# Designing a nanobody against a FeoA-like protein

The target is the ferrous iron transporter FeoA-like domain-containing protein from Eggerthellaceae, possibly just one domain of it.

Target sequence: MGDEVMVLSEVKKNGVYHVKHLDGSDDLNRHLENLGFVPGESVTVVSRIAGNVIVNVKGSRVALSSELARNIVI

Starting nanobody, numbered sequentially along the chain: QVQLVESGGGLVQAGGSLRLSCAASGRIFSLLALGWFRQAQGKEREFVATIEPSGGSTYYTNSVKGRFTISRDDATNTVYLQMNSLKPEDTAIYYCAAWLFLNLDNPYSEGDVHYWGQGTQVTVSS

Predicted structure:
Amino acid sequence: MGDEVMVLSEVKKNGVYHVKHLDGSDDLNRHLENLGFVPGESVTVVSRIAGNVIVNVKGSRVALSSELARNIVI
Amino acid sequence: QVQLVESGGGLVQAGGSLRLSCAASGRIFSLLALGWFRQAQGKEREFVATIEPSGGSTYYTNSVKGRFTISRDDATNTVYLQMNSLKPEDTAIYYCAAWLFLNLDNPYSEGDVHYWGQGTQVTVSS
Repeated sequence: MGDEVMVLSEVKKNGVYHVKHLDGSDDLNRHLENLGFVPGESVTVVSRIAGNVIVNVKGSRVALSSELARNIVI
Repeated sequence: QVQLVESGGGLVQAGGSLRLSCAASGRIFSLLALGWFRQAQGKEREFVATIEPSGGSTYYTNSVKGRFTISRDDATNTVYLQMNSLKPEDTAIYYCAAWLFLNLDNPYSEGDVHYWGQGTQVTVSS
């Protein structure tokens, strides 16, 4: 399973996902990594509202825009 | 990447007005939360005002409420701080700040600022 690339912004169901890698610029990736978006880390999608996704990662609730979330491959 | 450049600082007499501008580069300006901090000589940097992404709310520290207005113009990628009824106590370096994403347990914290401007000096003479 998983023969297609999926990004966090494309998630259709709340639940637990795992980070494969980041596809952003070096600067953006550094900010995301500091929050805990690193390969193997679990990300719980809590809600999806109007182009934003709210996740729990490393015990923090974080609001991400769709544009930011498309850089997180799951 | 986002770059923030402030302008509009200067010397003004007490009771006067200044308008600070912060031009931001980058395609995601409309998605950023934006704000202003200030640091007086010998003091810790303090929160002044913030504005949520387009259509969102504004927030102010108590000492500037009613005198300062934060606004944003997504067409020109610019955030503004209109400062009226200035007091000598408002003298400080003013910094533009941006957050890419919000930690909902402590939003708008200084420690979570992702991009800072270089700062612009505001001096209010008595």

All structures here are computed rather than measured, so every effect on binding is a prediction.

## 1. L100Y

Q: What does L100Y do in the nanobody's CDR3?

A: The calculation has no real preference between this candidate and the start, which remains the running best. Leucine packs against target H31. Tyrosine keeps that contact, reaches target L28 and hydrogen-bonds to target D27. However, the pose shifts: binder P53 meets target S65, while binder F101 loses target H31 and L68. The gains and losses may simply cancel.

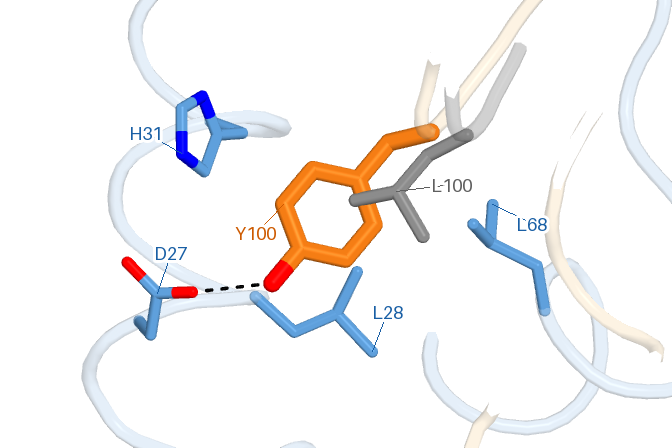
L100Y beside target D27, L28, H31 and L68, with the old side chain gray, the new one orange and the target's residues blue. Here and below, any dashes link polar atoms that lie close in one sampled model; the text goes by what most predictions agree on, which may be fewer bonds.

## 2. L104G

Q: Further along CDR3, what comes of L104G?

A: This candidate is expected to be a weaker binder and is set aside. Leucine rests on target I54, R61 and A63, and its backbone hydrogen-bonds to that of R61. With glycine, the model cannot settle on a reliable pose, so the new contacts are unknown. Losing the side chain plausibly removes packing and loosens a loop that has to lie along a target strand.

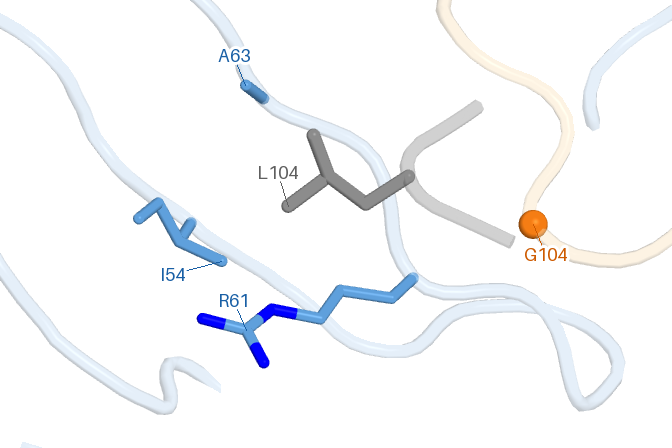
L104G with target I54, R61 and A63.

## 3. I28S

Q: How does CDR1 respond to I28S?

A: Predicted binding is essentially unchanged, and the start stays in place. Isoleucine packs on target E67, whereas the smaller serine only grazes it. A hydrophobic contact with this charged residue apparently contributes little.

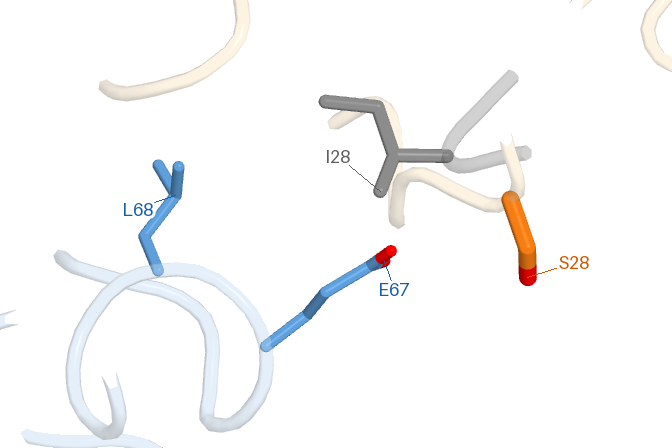
I28S with target E67 and L68.

## 4. H114N

Q: What happens with H114N, near the end of CDR3?

A: The calculation strongly favors it, making this candidate the running best. The binder's histidine only packs against target H31, while asparagine both packs and forms a hydrogen bond. Its compact amide can donate or accept, which probably suits the target's imidazole ring. Elsewhere, binder L32 gains contacts with target A63 and S65, and binder F101 loses target L68, so the benefit may extend beyond one bond.

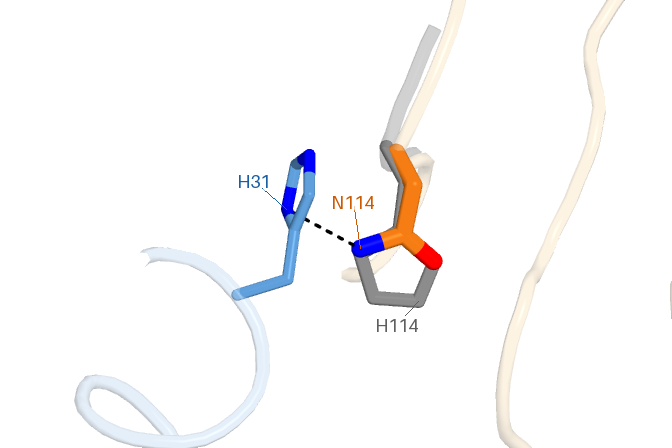
H114N with target H31.

## 5. L32I

Q: With N114 in place, what does L32I do in CDR1?

A: A stronger binder is expected, and I32 joins the running best. Leucine touches target A63, L64 and S65; isoleucine keeps the first two and exchanges S65 for N52. Binder S30 also gains target L68, and binder L100 gains target L28. Branching closer to the backbone may fit these target strands better and help neighboring residues settle.

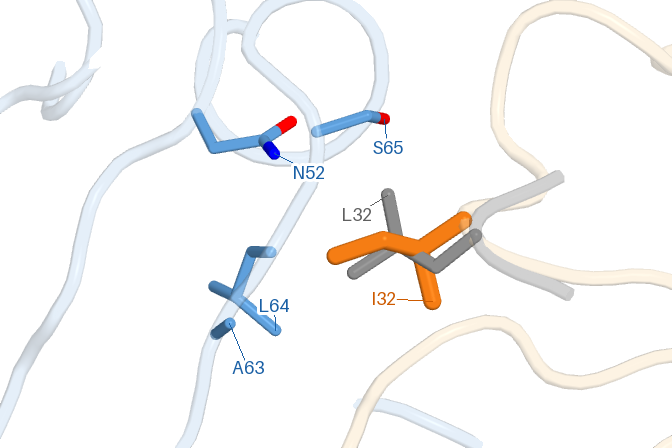
L32I with target N52, A63, L64 and S65.

## 6. S30I/L31F

Q: How does the CDR1 pair S30I/L31F fare?

A: The pair is favored by the calculation, and both mutations enter the running best. Serine 30 touches target L68 and makes a backbone hydrogen bond to target S65. Isoleucine keeps both and adds packing on target L28 and E67, as suits a nonpolar group near two leucines. Position 31 only brushes target S65, before and after.

Elsewhere, binder F29 gains a backbone hydrogen bond to target S65, binder L104 packs on target V62, and binder Y115 hydrogen-bonds to target H31. The contacts point toward I30, but neither mutation is tested alone, so the credit stays with the pair.

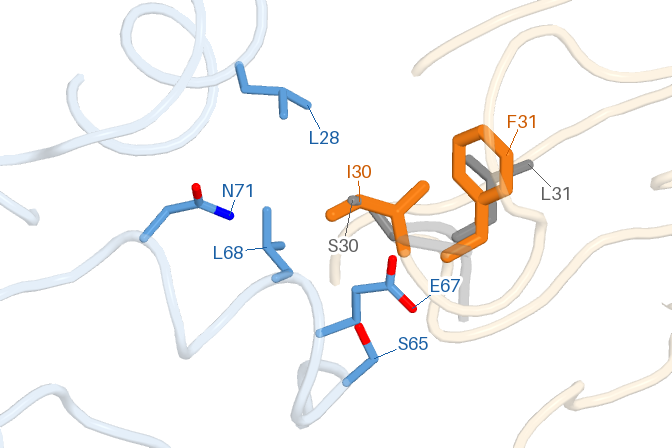
S30I/L31F with target L28, S65, E67, L68 and N71.

## 7. L102T

Q: Back in CDR3, what is the effect of L102T?

A: Binding is predicted to weaken, so L102 stays. Both residues make the same backbone hydrogen bond with target A63, and the differences appear elsewhere. Binder F29 and I30 lose their backbone bonds to target S65, and I30 loses target L28. New contacts from binder F31 to target E67 and binder L104 to target A63, plus a salt bridge from binder D105 to target R61, apparently do not compensate. A polar side chain here may support the loops less well.

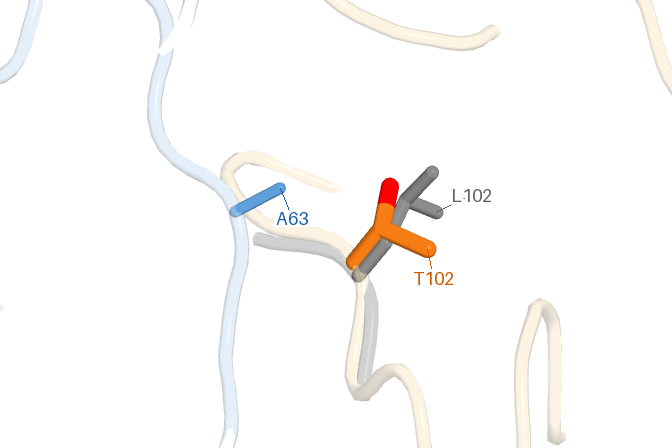
L102T with target A63.

## 8. I30W

Q: What does I30W change in CDR1?

A: The calculation disfavors this candidate, and the running best keeps I30. Tryptophan preserves the packing on target L28 and E67 and the backbone bond to S65, but loses L68. Its broad, rigid ring probably fits between the target's leucines less well than isoleucine does.

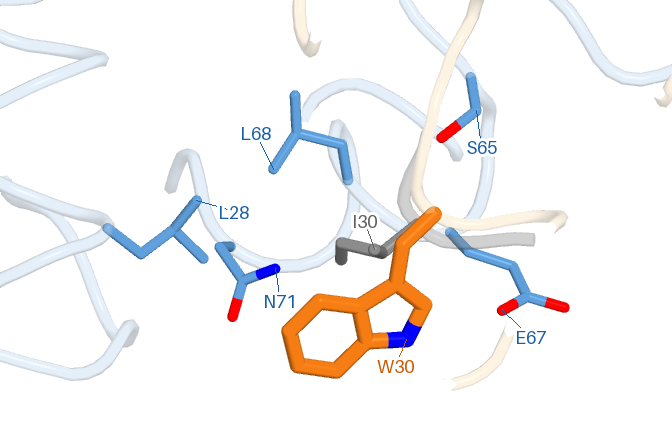
I30W with target L28, S65, E67, L68 and N71.

## 9. L102V

Q: How does L102V compare with the running best?

A: The two are predicted to bind about equally, and leucine is retained. The backbone bond with target A63 persists. Valine has nearly the shape of threonine, with a methyl in place of the hydroxyl, so the earlier loss with L102T more likely reflects polarity than size or branching.

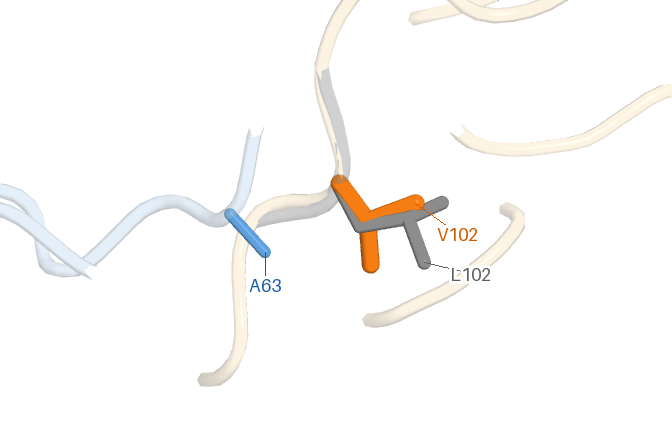
L102V with target A63.

## 10. L100M

Q: What follows from L100M in CDR3?

A: This candidate is expected to be a much weaker binder and is dropped. In the running best, L100 packs on target L28, H31 and L68; methionine misses L28. CDR1 suffers too, as binder I30 loses target L28 and L68 and binder F29 loses its bond to target S65. Leucine may brace a hydrophobic cluster shared by both loops, a job that slender, flexible methionine does poorly. Tyrosine, tolerated in the starting design, did reach L28.

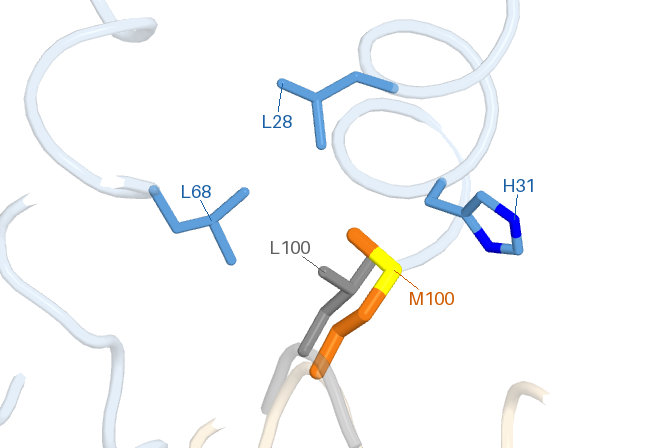
L100M with target L28, H31 and L68.

## 11. Y115R

Q: At the end of CDR3, how does Y115R fare?

A: It is strongly disfavored by the calculation, so Y115 stays. Tyrosine packs against and hydrogen-bonds to both target D27 and H31. Arginine could in principle pair with D27, yet it makes no lasting contact with the target. The pose shifts, binder F29 loses its bond to target S65, and binder I30 loses target L28 and L68. The ring and its hydroxyl seem to anchor the wider interface.

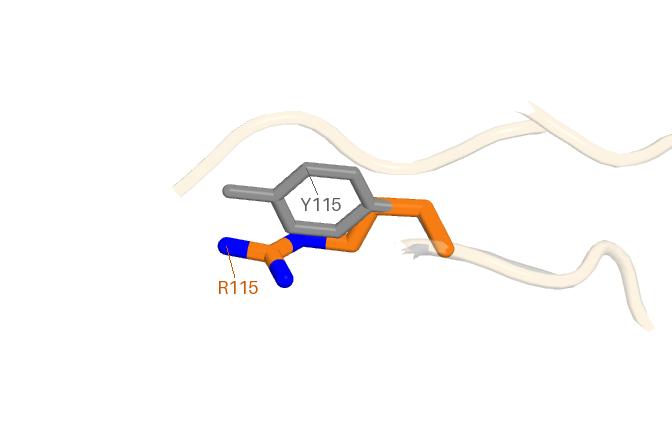
Y115R, with the previous binder superimposed on the new pose and no target residues drawn.

## 12. I32L/Y115R

Q: What happens when the two are combined as I32L/Y115R?

A: A far weaker binder is expected, and neither mutation is kept. Restoring leucine at 32 trades target N52 for S65, while R115 merely skims target D27 in place of tyrosine's bonds and packing. Binder L104 gains target A63, but binder F29 and I30 lose the same contacts as in the previous candidate. Y115R causes a large predicted loss on its own, so it probably accounts for much of this one.

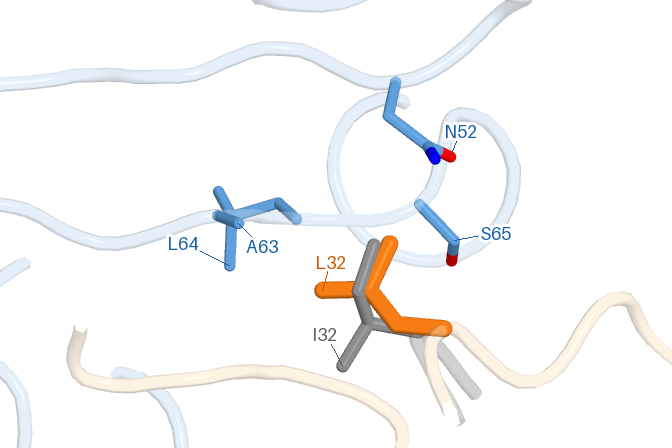
The I32L mutation with target N52, A63, L64 and S65.

## 13. I30Y

Q: What does I30Y do to the CDR1 contacts?

A: The calculation disfavors it, leaving the running best as it is. Like isoleucine, tyrosine packs on target L28, E67 and L68 and bonds to S65 through its backbone, so the contacts do not explain the loss. Taken with I30W, it suggests that this site prefers a compact aliphatic group to an aromatic ring.

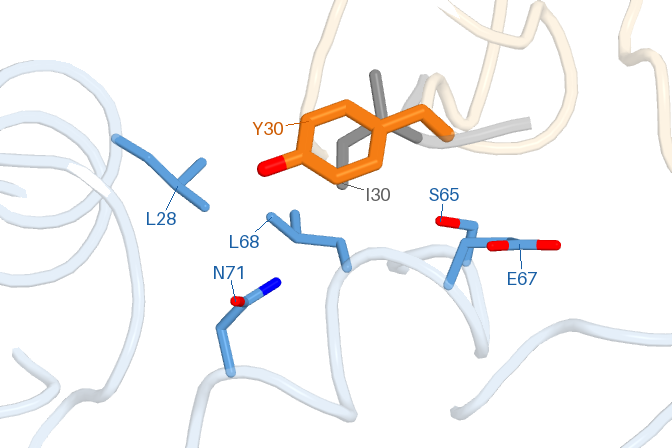
I30Y with target L28, S65, E67, L68 and N71.

## 14. F29W

Q: One residue earlier, what comes of F29W?

A: The calculation is indifferent, and F29 remains. Either residue hydrogen-bonds to target S65 through its backbone. That interaction does not use the ring, which may be why a larger one makes little difference.

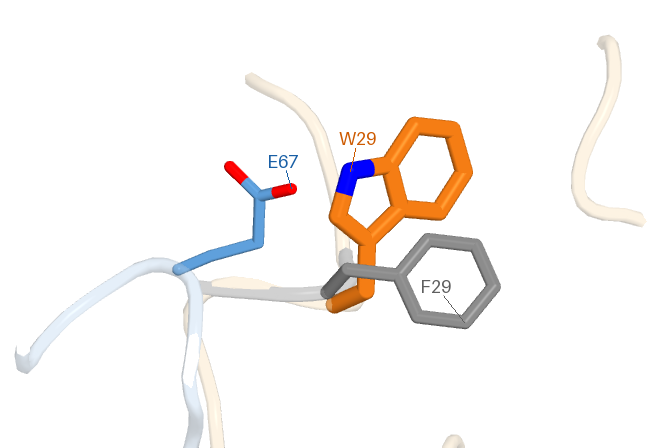
F29W with target E67.

## 15. G55Y/Y115V

Q: How does G55Y/Y115V, spanning CDR2 and CDR3, turn out?

A: The pair is expected to bind more weakly and is not carried forward. Glycine 55 has no stable target contact, whereas tyrosine packs on target I49 and A50 and hydrogen-bonds to the I49 backbone. Meanwhile, valine at 115 gives up all of tyrosine's contacts with target D27 and H31. That loss may outweigh the new CDR2 contacts, though neither mutation is tested separately.

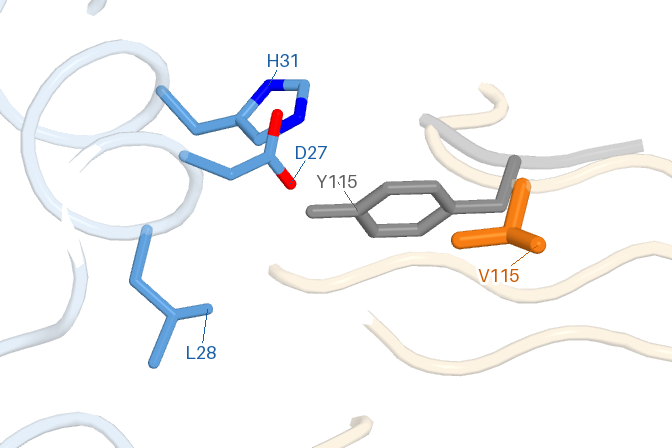
The Y115V mutation with target D27, L28 and H31.

## 16. L104Y

Q: What is the effect of L104Y in CDR3?

A: Predicted binding holds about level, and L104 is kept. Tyrosine maintains the backbone bond with target R61 and the packing on I54 and R61, while swapping V62 for A63. Neighboring binder N103 picks up target V62. There seems to be room for a ring here, but no clear reward.

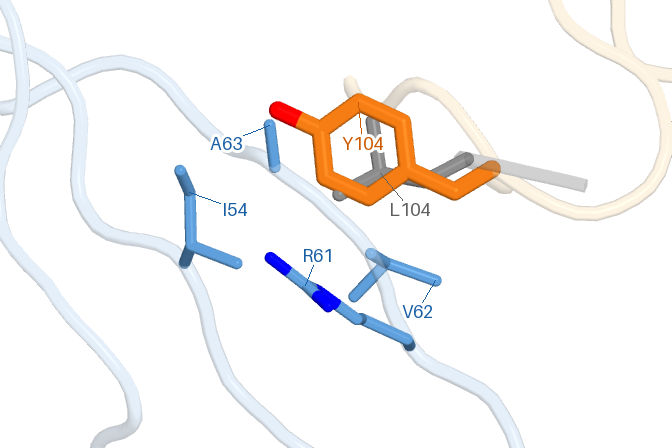
L104Y with target I54, R61, V62 and A63.

## 17. L104Q

Q: And what about L104Q at the same position?

A: This candidate is neither favored nor disfavored, so the running best stands. Glutamine loses target I54 but still packs on R61 and V62 and keeps the backbone bond with R61. Leucine, tyrosine and glutamine all serve where glycine does not, suggesting that a substantial side chain matters more than its exact chemistry.

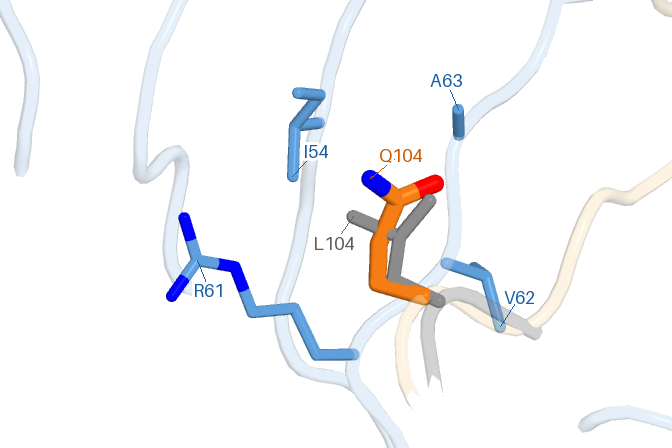
L104Q with target I54, R61, V62 and A63.

## 18. R27N/N114Y

Q: What does R27N/N114Y do across CDR1 and CDR3?

A: The calculation disfavors the pair, and both mutations are discarded. Binder R27 forms a salt bridge with target E67, which neutral asparagine hardly reaches. At 114, tyrosine still packs on target H31 but hydrogen-bonds to target D27 instead, while binder Y115 loses its own bond to D27. Binder I30 also loses target L28, and target V62 passes from binder L104 to F101. Either the missing salt bridge or the rearranged hydrogen bonds could be responsible.

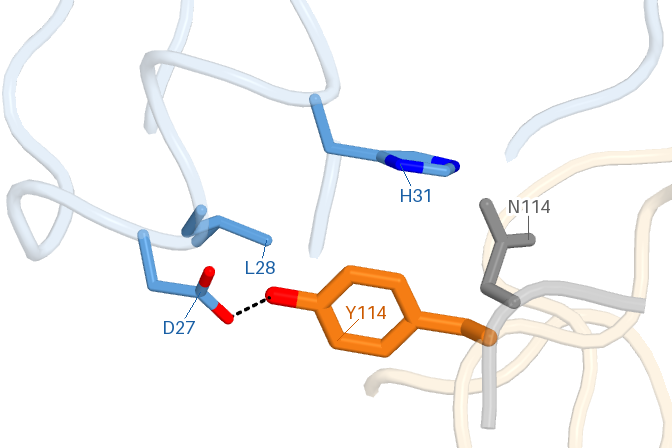
The N114Y mutation with target D27, L28 and H31.

## What this target wants

The best design overall is candidate 6, carrying S30I/L31F/L32I/H114N. It is expected to be a much stronger binder than the start, and its interface is modeled with confidence.

Final sequence: QVQLVESGGGLVQAGGSLRLSCAASGRIFIFIALGWFRQAQGKEREFVATIEPSGGSTYYTNSVKGRFTISRDDATNTVYLQMNSLKPEDTAIYYCAAWLFLNLDNPYSEGDVNYWGQGTQVTVSS

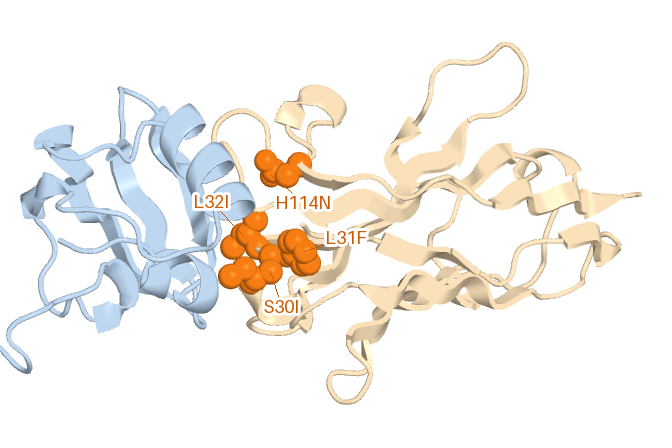
The final complex, with the target pale blue, the binder pale orange and the side chains that differ from the start as orange spheres.

Against the target's helices, the predictions favor branched aliphatic side chains at binder I30 and L100, both meeting target L28 and L68. Binder F101 adds a ring against target H31, L32, L35, L64 and L68. At the polar edge, they favor a small amide at binder 114 for target H31 and tyrosine at 115 for target D27 and H31. Binder R27 supplies a positive charge for target E67, though its contribution is not isolated.

Along the target's strands, the favored designs use backbone hydrogen bonds: binder 29 and 30 to target S65, 102 to A63, and 104 to R61. Binder 32 does better as isoleucine than leucine, 102 suits a nonpolar side chain, and 104 accepts varied chemistry.

The predictions argue against aromatic rings at binder 30, methionine at 100, threonine at 102, glycine at 104 and giving up Y115.